# A minibinder against a Legionella phosphoribohydrolase

The target is cytokinin riboside 5'-monophosphate phosphoribohydrolase from Legionella jordanis, possibly a single domain of it.

Target sequence: MRSVAVFLSCQEIKNPVYLSAAEELGRCMAAKNIQLIYGGSSLGLMGNLARALLEKNGKVIGILTHHLREKELEQDGLSQLIFVDDIAQRLRCMRELADAFIAFPGGLGTMEELFNAWNEIRLGLCNKKLGLLNINGYYTPFLEFIAHMHEHGFVSLENKEKLIVAQQVETLLDLIF

Starting binder: MKRLKRRLRRAVIRLIFRIFRRYARRNLPDPGAGSFIVLNRDEGNAELYRMMRRALRFALRLVD

Folding the sequences together gives this model.
Amino acid sequence: MRSVAVFLSCQEIKNPVYLSAAEELGRCMAAKNIQLIYGGSSLGLMGNLARALLEKNGKVIGILTHHLREKELEQDGLSQLIFVDDIAQRLRCMRELADAFIAFPGGLGTMEELFNAWNEIRLGLCNKKLGLLNINGYYTPFLEFIAHMHEHGFVSLENKEKLIVAQQVETLLDLIF
Amino acid sequence: MKRLKRRLRRAVIRLIFRIFRRYARRNLPDPGAGSFIVLNRDEGNAELYRMMRRALRFALRLVD
């Protein structure tokens, strides 16, 4: 069974574009028999993704730290739970378990996870695929800045191309696998 | 004050993690090559999975 670690926010995002995309990602992963590995929260985009997968009898692994907040307890019905000491340990656990990674639209925590995975791939410490889901052009300004880094010699073309980008859920999943 | 309740909740959750991690290391089979203890919902350590969830849910209610 193939597995994907998804980096995404547990914040309550009300924009239906991102909510629908998270639900679509969950449905597509279930249809392709892809196991989800994620931060374990029942809240926000994390919750929407996990519930969409679980409703289709998909397998979901939650990796939780002790930084739980009110109503941030683990999602009901998760196939497996892993409790870790901190965010660094969670990232290592995701890298050990996942066959590939996807960054969903998100904030600083999502970007931390993205750059951590990307840098390990650059250094040859991980040979797994890393996808960026550019829903609604959310990441277009970011991609422009990455191109700028390349133009100024700070990011090689080879390393820039290790980030696999798509605007559609199913397209990205096909490119990752 | 809500700040004090949040500190207490966090301390209790850290204690729960510590207790269950020590219990799991002593009482569960080696989870394999990983450094991580995996709690399975439906097999093996399912009772520990349920106990951990109950303990954490109780800790979250301490502020309510």

All structures and binding effects described here come from computation, not measurement.

## The helices and the central loop

Trial 1 applies Phe17Leu/Arg53Met to the template, the best design so far, which for now is the starting binder. Phe17 rests against the target's Thr65, His66 and Phe83, while Arg53 touches its Leu81 and forms salt bridges with Glu74 and Asp76. The pair seems to diminish predicted affinity sharply, and no reliable bound structure emerges. Losing the ring, the charge or both could be responsible.

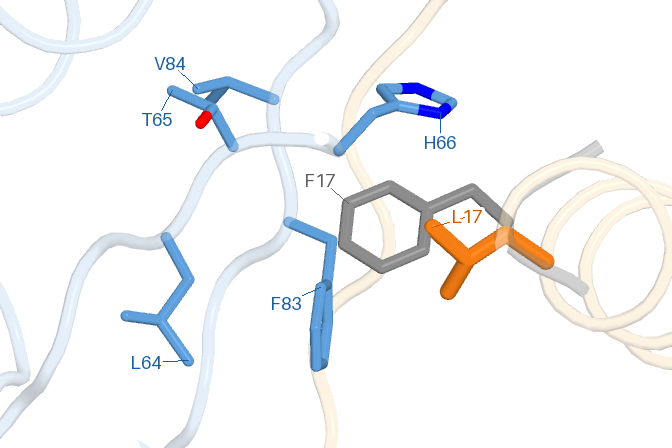
Phe17Leu near target Thr65, His66 and Phe83, with the old side chain gray, the new one orange and target residues blue. Each close-up shows one of several predicted models, with close polar atoms joined by dashes; the text counts only contacts that most of the models share.

Trial 2 is Ser35Lys/Phe36Glu/Arg53Asn. Ser35 grazes target Glu96, Phe36 nestles among target Ile82, Val84, Arg92, Cys93 and Glu96, and Arg53 has its salt bridges. With these swaps installed, the binder is predicted to prove far inferior. Its placement is uncertain, but a carboxylate plausibly suits the partly hydrophobic site at position 36 poorly.

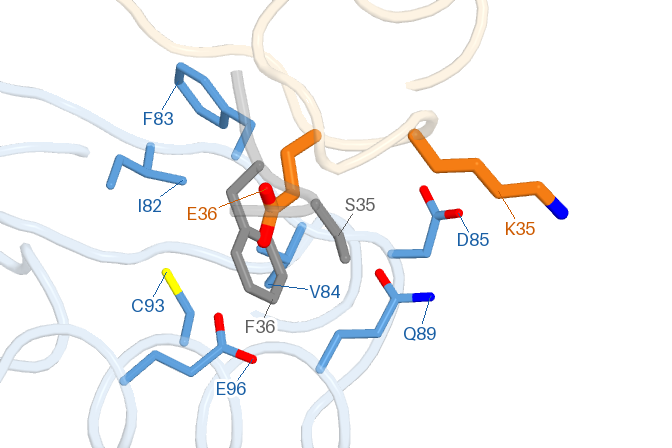
Phe36Glu and Ser35Lys near target Ile82, Val84 and Glu96.

Trial 3, Phe17Met/Val38Met/Arg53Gly, revisits Phe17 and Arg53 and adds Val38, a strand residue lying against target Gln80 and Ile82. It is likely a major setback for predicted binding. The model finds no convincing fit. Besides removing the charge, glycine may destabilize the binder's second helix.

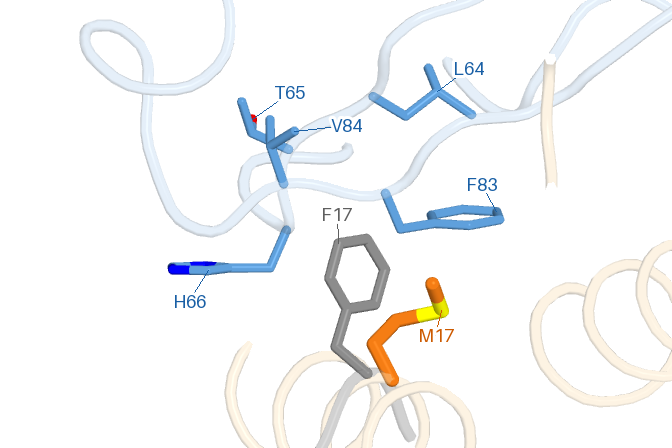
Phe17Met, laid onto the template's pose, near target Thr65, His66 and Phe83.

Trial 4 is Tyr49Arg/Arg57Trp. Tyr49 hydrogen-bonds to the backbone of target Leu78 and touches Leu81, and Arg57 pairs with target Asp76. The swaps seem to cut computed affinity heavily, leaving the complex ill-defined. Arginine may mimic tyrosine's flat ring and short reach poorly, and tryptophan cannot form a salt bridge.

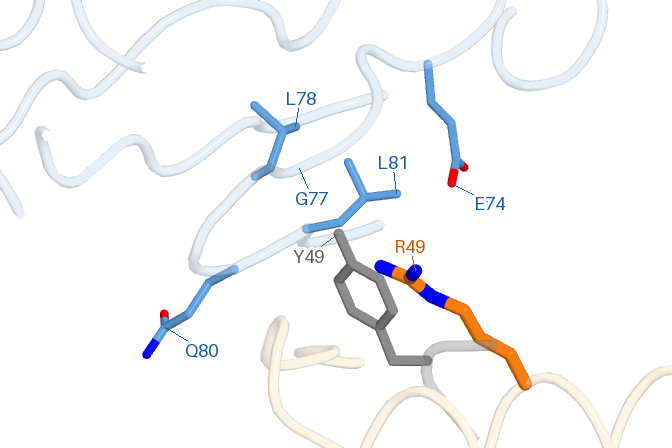
Tyr49Arg near target Leu78 and Leu81.

Trial 5 is Arg21Met/Arg53Gln/Leu60Tyr. Arg21 pairs with target Asp85, Arg53 with Glu74 and Asp76, and Leu60 touches target Leu73. With all three installed, the binder is expected to prove inferior, again without a dependable bound structure. Every variant lacking Arg53 has lost ground, which suggests that these target acids favor a positive partner, although that swap never comes alone.

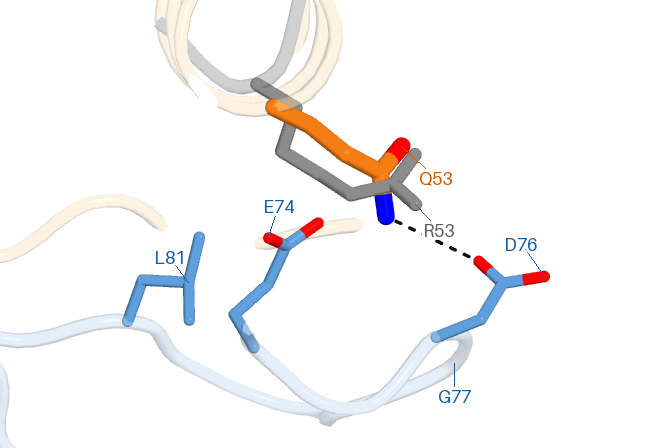
Arg53Gln near target Glu74 and Asp76.

## The central strand and flanking contacts

Trial 6 is Phe36Trp/Leu60Asn. Phe36 occupies the site between target Ile82 and Cys93, and Leu60 touches target Leu73. The pair is likely an improvement in predicted binding, and it becomes the template.

Trp36 keeps the old contacts and reaches target Gln89. Asn60 still touches Leu73, but also meets target Lys71 and hydrogen-bonds to its backbone. Binder Ile37 gains a backbone bond to target Phe83 and binder Arg9 bonds to the Glu72 backbone, while binder Leu56 leaves Phe83. The larger ring may fill its site better, and the amide may suit an exposed backbone, but their contributions cannot be separated.

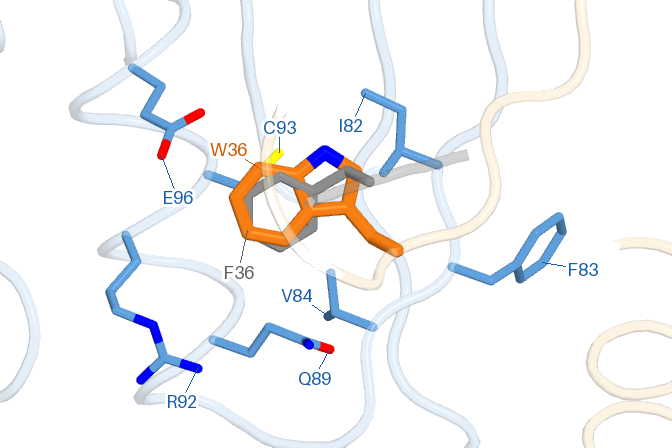
Phe36Trp near target Ile82, Val84, Gln89, Arg92 and Cys93.

Trial 7 is Arg9Asn/Asn60Lys. Arg9 bonds to the backbone of target Arg69 and Glu72 and lies against Glu70, while Asn60 holds target Lys71 and Leu73. The swaps seem to weaken modelled affinity greatly, and the binder cannot be placed reliably. Asparagine probably lacks arginine's reach, and lysine brings a like charge close to Lys71.

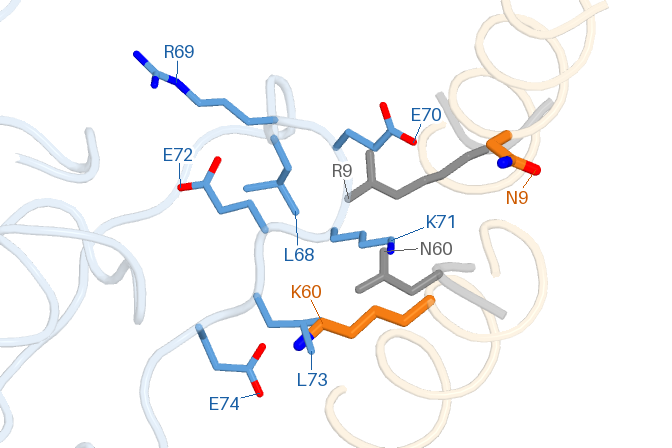
Asn60Lys and Arg9Asn, laid onto the template's pose, near the target loop from Leu68 to Glu74.

Trial 8 is Ser35Asp/Ile37Val/Met52Phe. Ser35 now hydrogen-bonds to target Gln89, Ile37 pairs its backbone with target Phe83, and Met52 touches that same residue. With these swaps installed, the binder is predicted to prove superior, and all three are carried forward.

Asp35 bonds to Gln89 through its backbone, Val37 adds packing against Phe83, and Phe52 covers both Phe83 and target Leu81. Binder Phe20, Leu39 and Leu56 also settle against target Phe83, Leu81 and Leu68, respectively. A tighter hydrophobic cluster is a reasonable explanation.

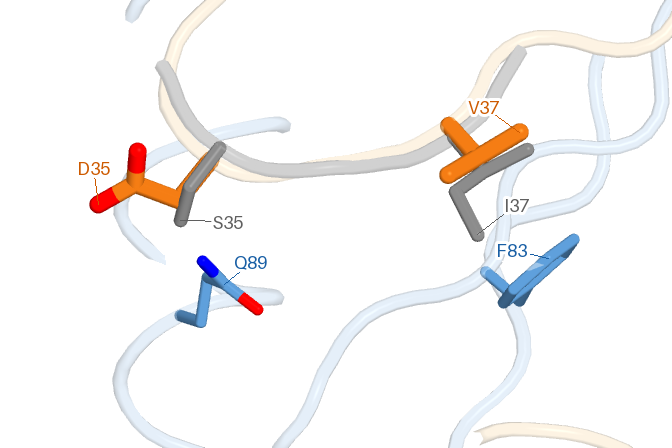
Ile37Val and Ser35Asp near target Phe83 and Gln89.

## The periphery

Trial 9, Lys5Arg/Val12Ala/Arg22Ala, changes first-helix residues that have no lasting contact with the target. It is likely a wash for predicted binding, so the template stays. The replacements make no lasting contact either, which probably explains the indifference.

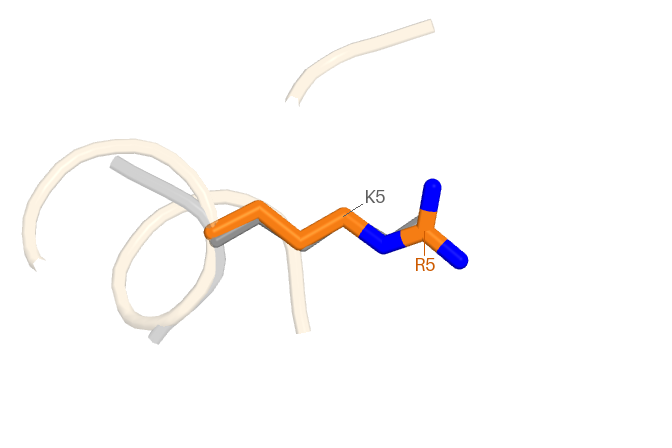
Lys5Arg, with no target residue close enough to draw.

Trial 10 is Pro31His/Gly32Tyr, at loop positions that do not engage the target. The pair seems to enhance predicted affinity and joins the template. Neither new residue makes a persistent contact, so contacts do not explain the gain. A change in the loop's preferred shape is one possibility.

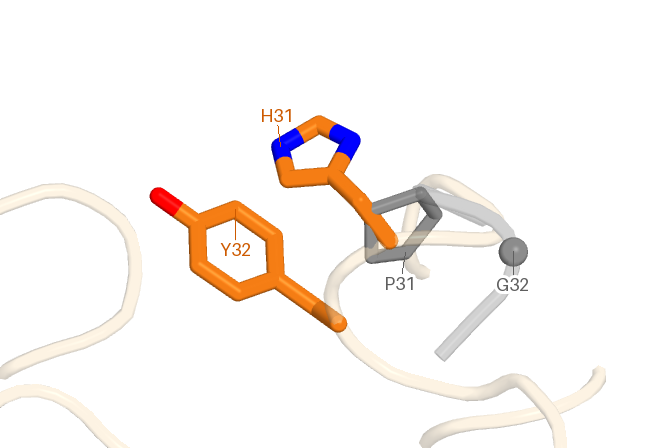
Pro31His and Gly32Tyr, with no target residue close enough to draw.

## The aromatic contacts and their surroundings

Trial 11 is Phe17His/Phe52Tyr. Phe17 now touches target Leu64 as well as Thr65, His66 and Phe83, and Phe52 covers target Leu81 and Phe83. With both swaps installed, the binder is expected to prove much inferior.

His17 loses Leu64, which Tyr52 picks up. Binder Asn60 releases target Lys71, although binder Arg9 and Arg53 gain contacts with target Leu68 and Leu81, respectively. Both new rings are more polar, and burying polar atoms may cost more than the new contacts repay.

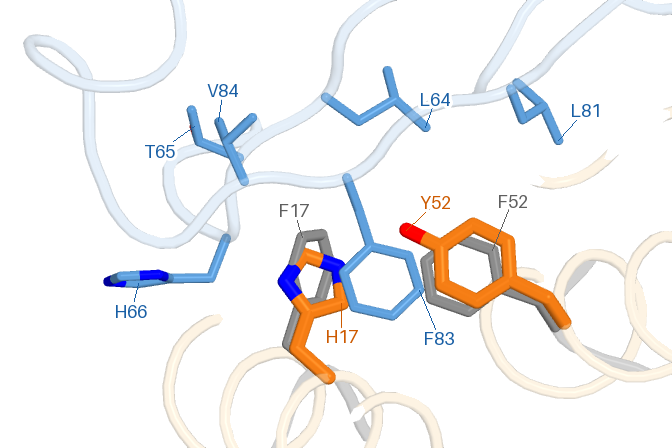
Phe17His and Phe52Tyr near target Leu64, His66, Leu81 and Phe83.

Trial 12 is Arg9Leu/Phe17His/Arg41Lys. Arg9 grips the target loop around Glu70, Phe17 sits beside target Phe83, and Arg41 lies along target Gly77 to Ser79, bonding to their backbone at both ends. The combination is likely a severe setback for modelled binding and yields no trustworthy complex. Leucine has no side-chain hydrogen-bond donor, and lysine offers fewer than arginine, so several losses may add up.

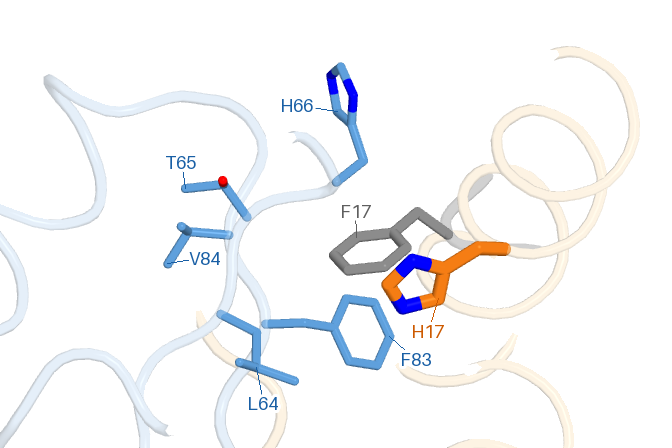
Phe17His, laid onto the template's pose, near target Leu64, Thr65, His66 and Phe83.

Trial 13 is Asp35Asn/Trp36Phe. Both old residues contact target Gln89, Asp35 through a backbone hydrogen bond and Trp36 by packing. The swaps seem to reduce predicted affinity steeply.

Asn35 only brushes Gln89, and Phe36 loses it while keeping its other neighbors. Binder Arg9 gains a bond to the backbone of target Leu68. The loop's hold on Gln89 appears to matter, although either swap could carry the cost.

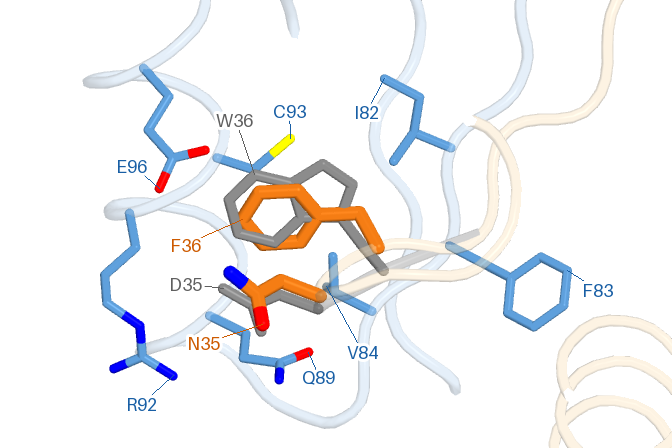
Trp36Phe and Asp35Asn near target Gln89, Arg92 and Cys93.

## The outer helix faces and the interface edges

Trial 14, Lys5Arg/Phe58Ala, alters one residue in each binder helix, neither in regular contact with the target. With these installed, the binder is predicted to prove about equivalent, and the template is kept. The new residues also stay clear, suggesting that the ring at position 58 contributes little.

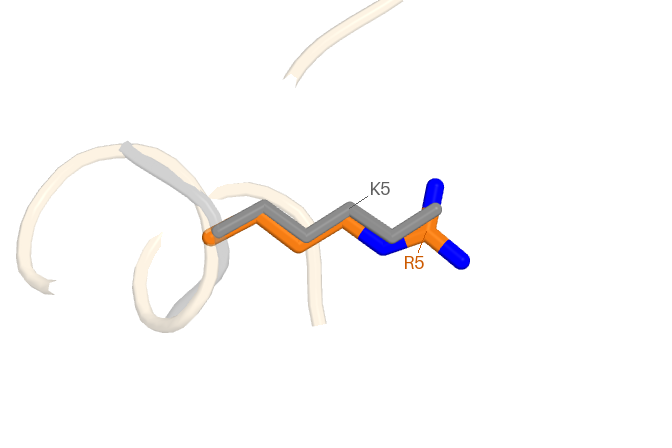
Lys5Arg, with no target residue within drawing range.

Trial 15, Lys5Arg/Val12Ala, repeats part of trial 9, again away from the target. It is likely a wash for computed affinity and is not adopted. No lasting contacts appear, consistent with both positions being tolerant.

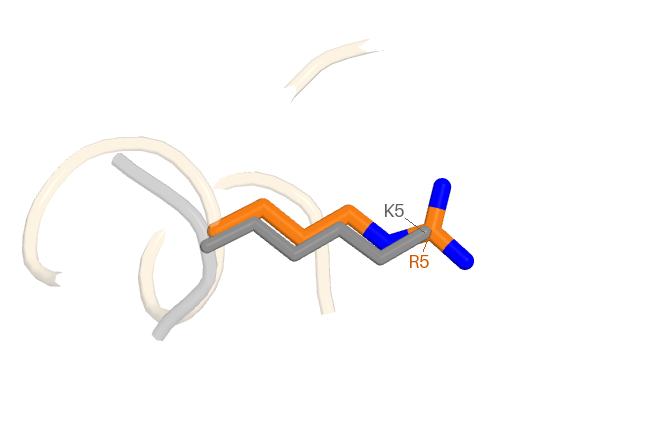
Lys5Arg, with no target residue near enough to show.

Trial 16 is Asp35Asn/Val37Gly/Arg57Trp. Asp35 bonds to target Gln89, Val37 lies against target Phe83, and Arg57 touches target Leu73 and pairs with Glu74 and Asp76. The swaps seem to diminish predicted affinity drastically.

Asn35 loses Gln89, Gly37 keeps only its backbone bond, and Trp57 merely skims Leu73. Binder Trp36, Leu39 and Asn60 lose packing against target Gln89, Leu81 and Leu73, respectively. New contacts from Phe52 to target Leu64 and from Asn60 to the Glu72 backbone apparently cannot offset the lost salt bridges and packing.

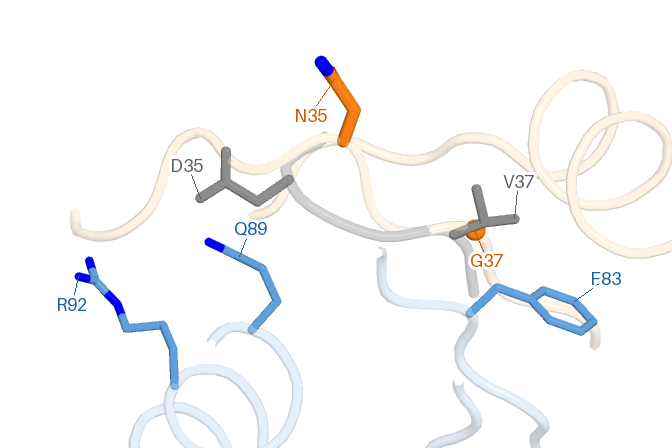
Val37Gly and Asp35Asn near target Phe83, Gln89 and Arg92.

## What the target wants

The best design is the template from trial 10, carrying Pro31His/Gly32Tyr/Ser35Asp/Phe36Trp/Ile37Val/Met52Phe/Leu60Asn. It is predicted to bind far better than the starting binder, with a confidently modelled interface.

Final binder: MKRLKRRLRRAVIRLIFRIFRRYARRNLPDHYAGDWVVLNRDEGNAELYRMFRRALRFANRLVD

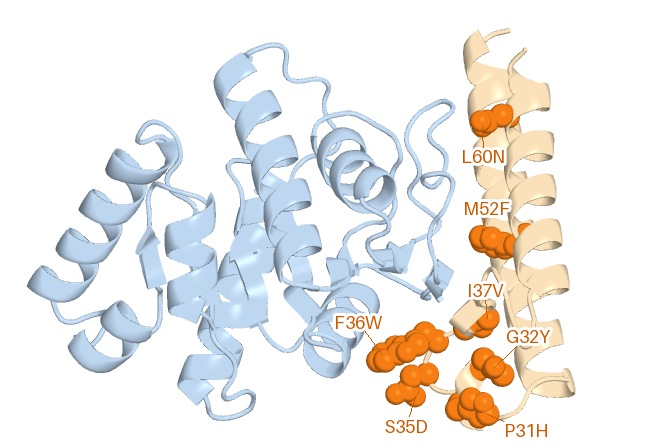
The final complex, with the target pale blue, the binder pale orange and side chains that differ from the start as orange spheres.

The predictions favor a binder strand, residues 37 to 39, that pairs with the backbone of target Leu81 and Phe83 and is surrounded by nonpolar side chains: Phe17, Phe20, Val37, Leu39 and Phe52. They favor Trp36 in the site bounded by target Ile82, Gln89 and Cys93, with Asp35 beside it. Around this core, they favor arginines at 21, 53 and 57 facing target Asp85, Glu74 and Asp76, and hydrogen bonds from Arg9, Arg41, Tyr49 and Asn60 to exposed target backbone. His31 and Tyr32 help as a pair for unclear reasons, while positions 5, 12, 22 and 58 appear tolerant.

The predictions argue against removing the interface arginines, making the rings at 17 and 52 more polar, shrinking or charging position 36, or putting glycine in the strand. Because every trial combines swaps, each single-position preference remains an inference.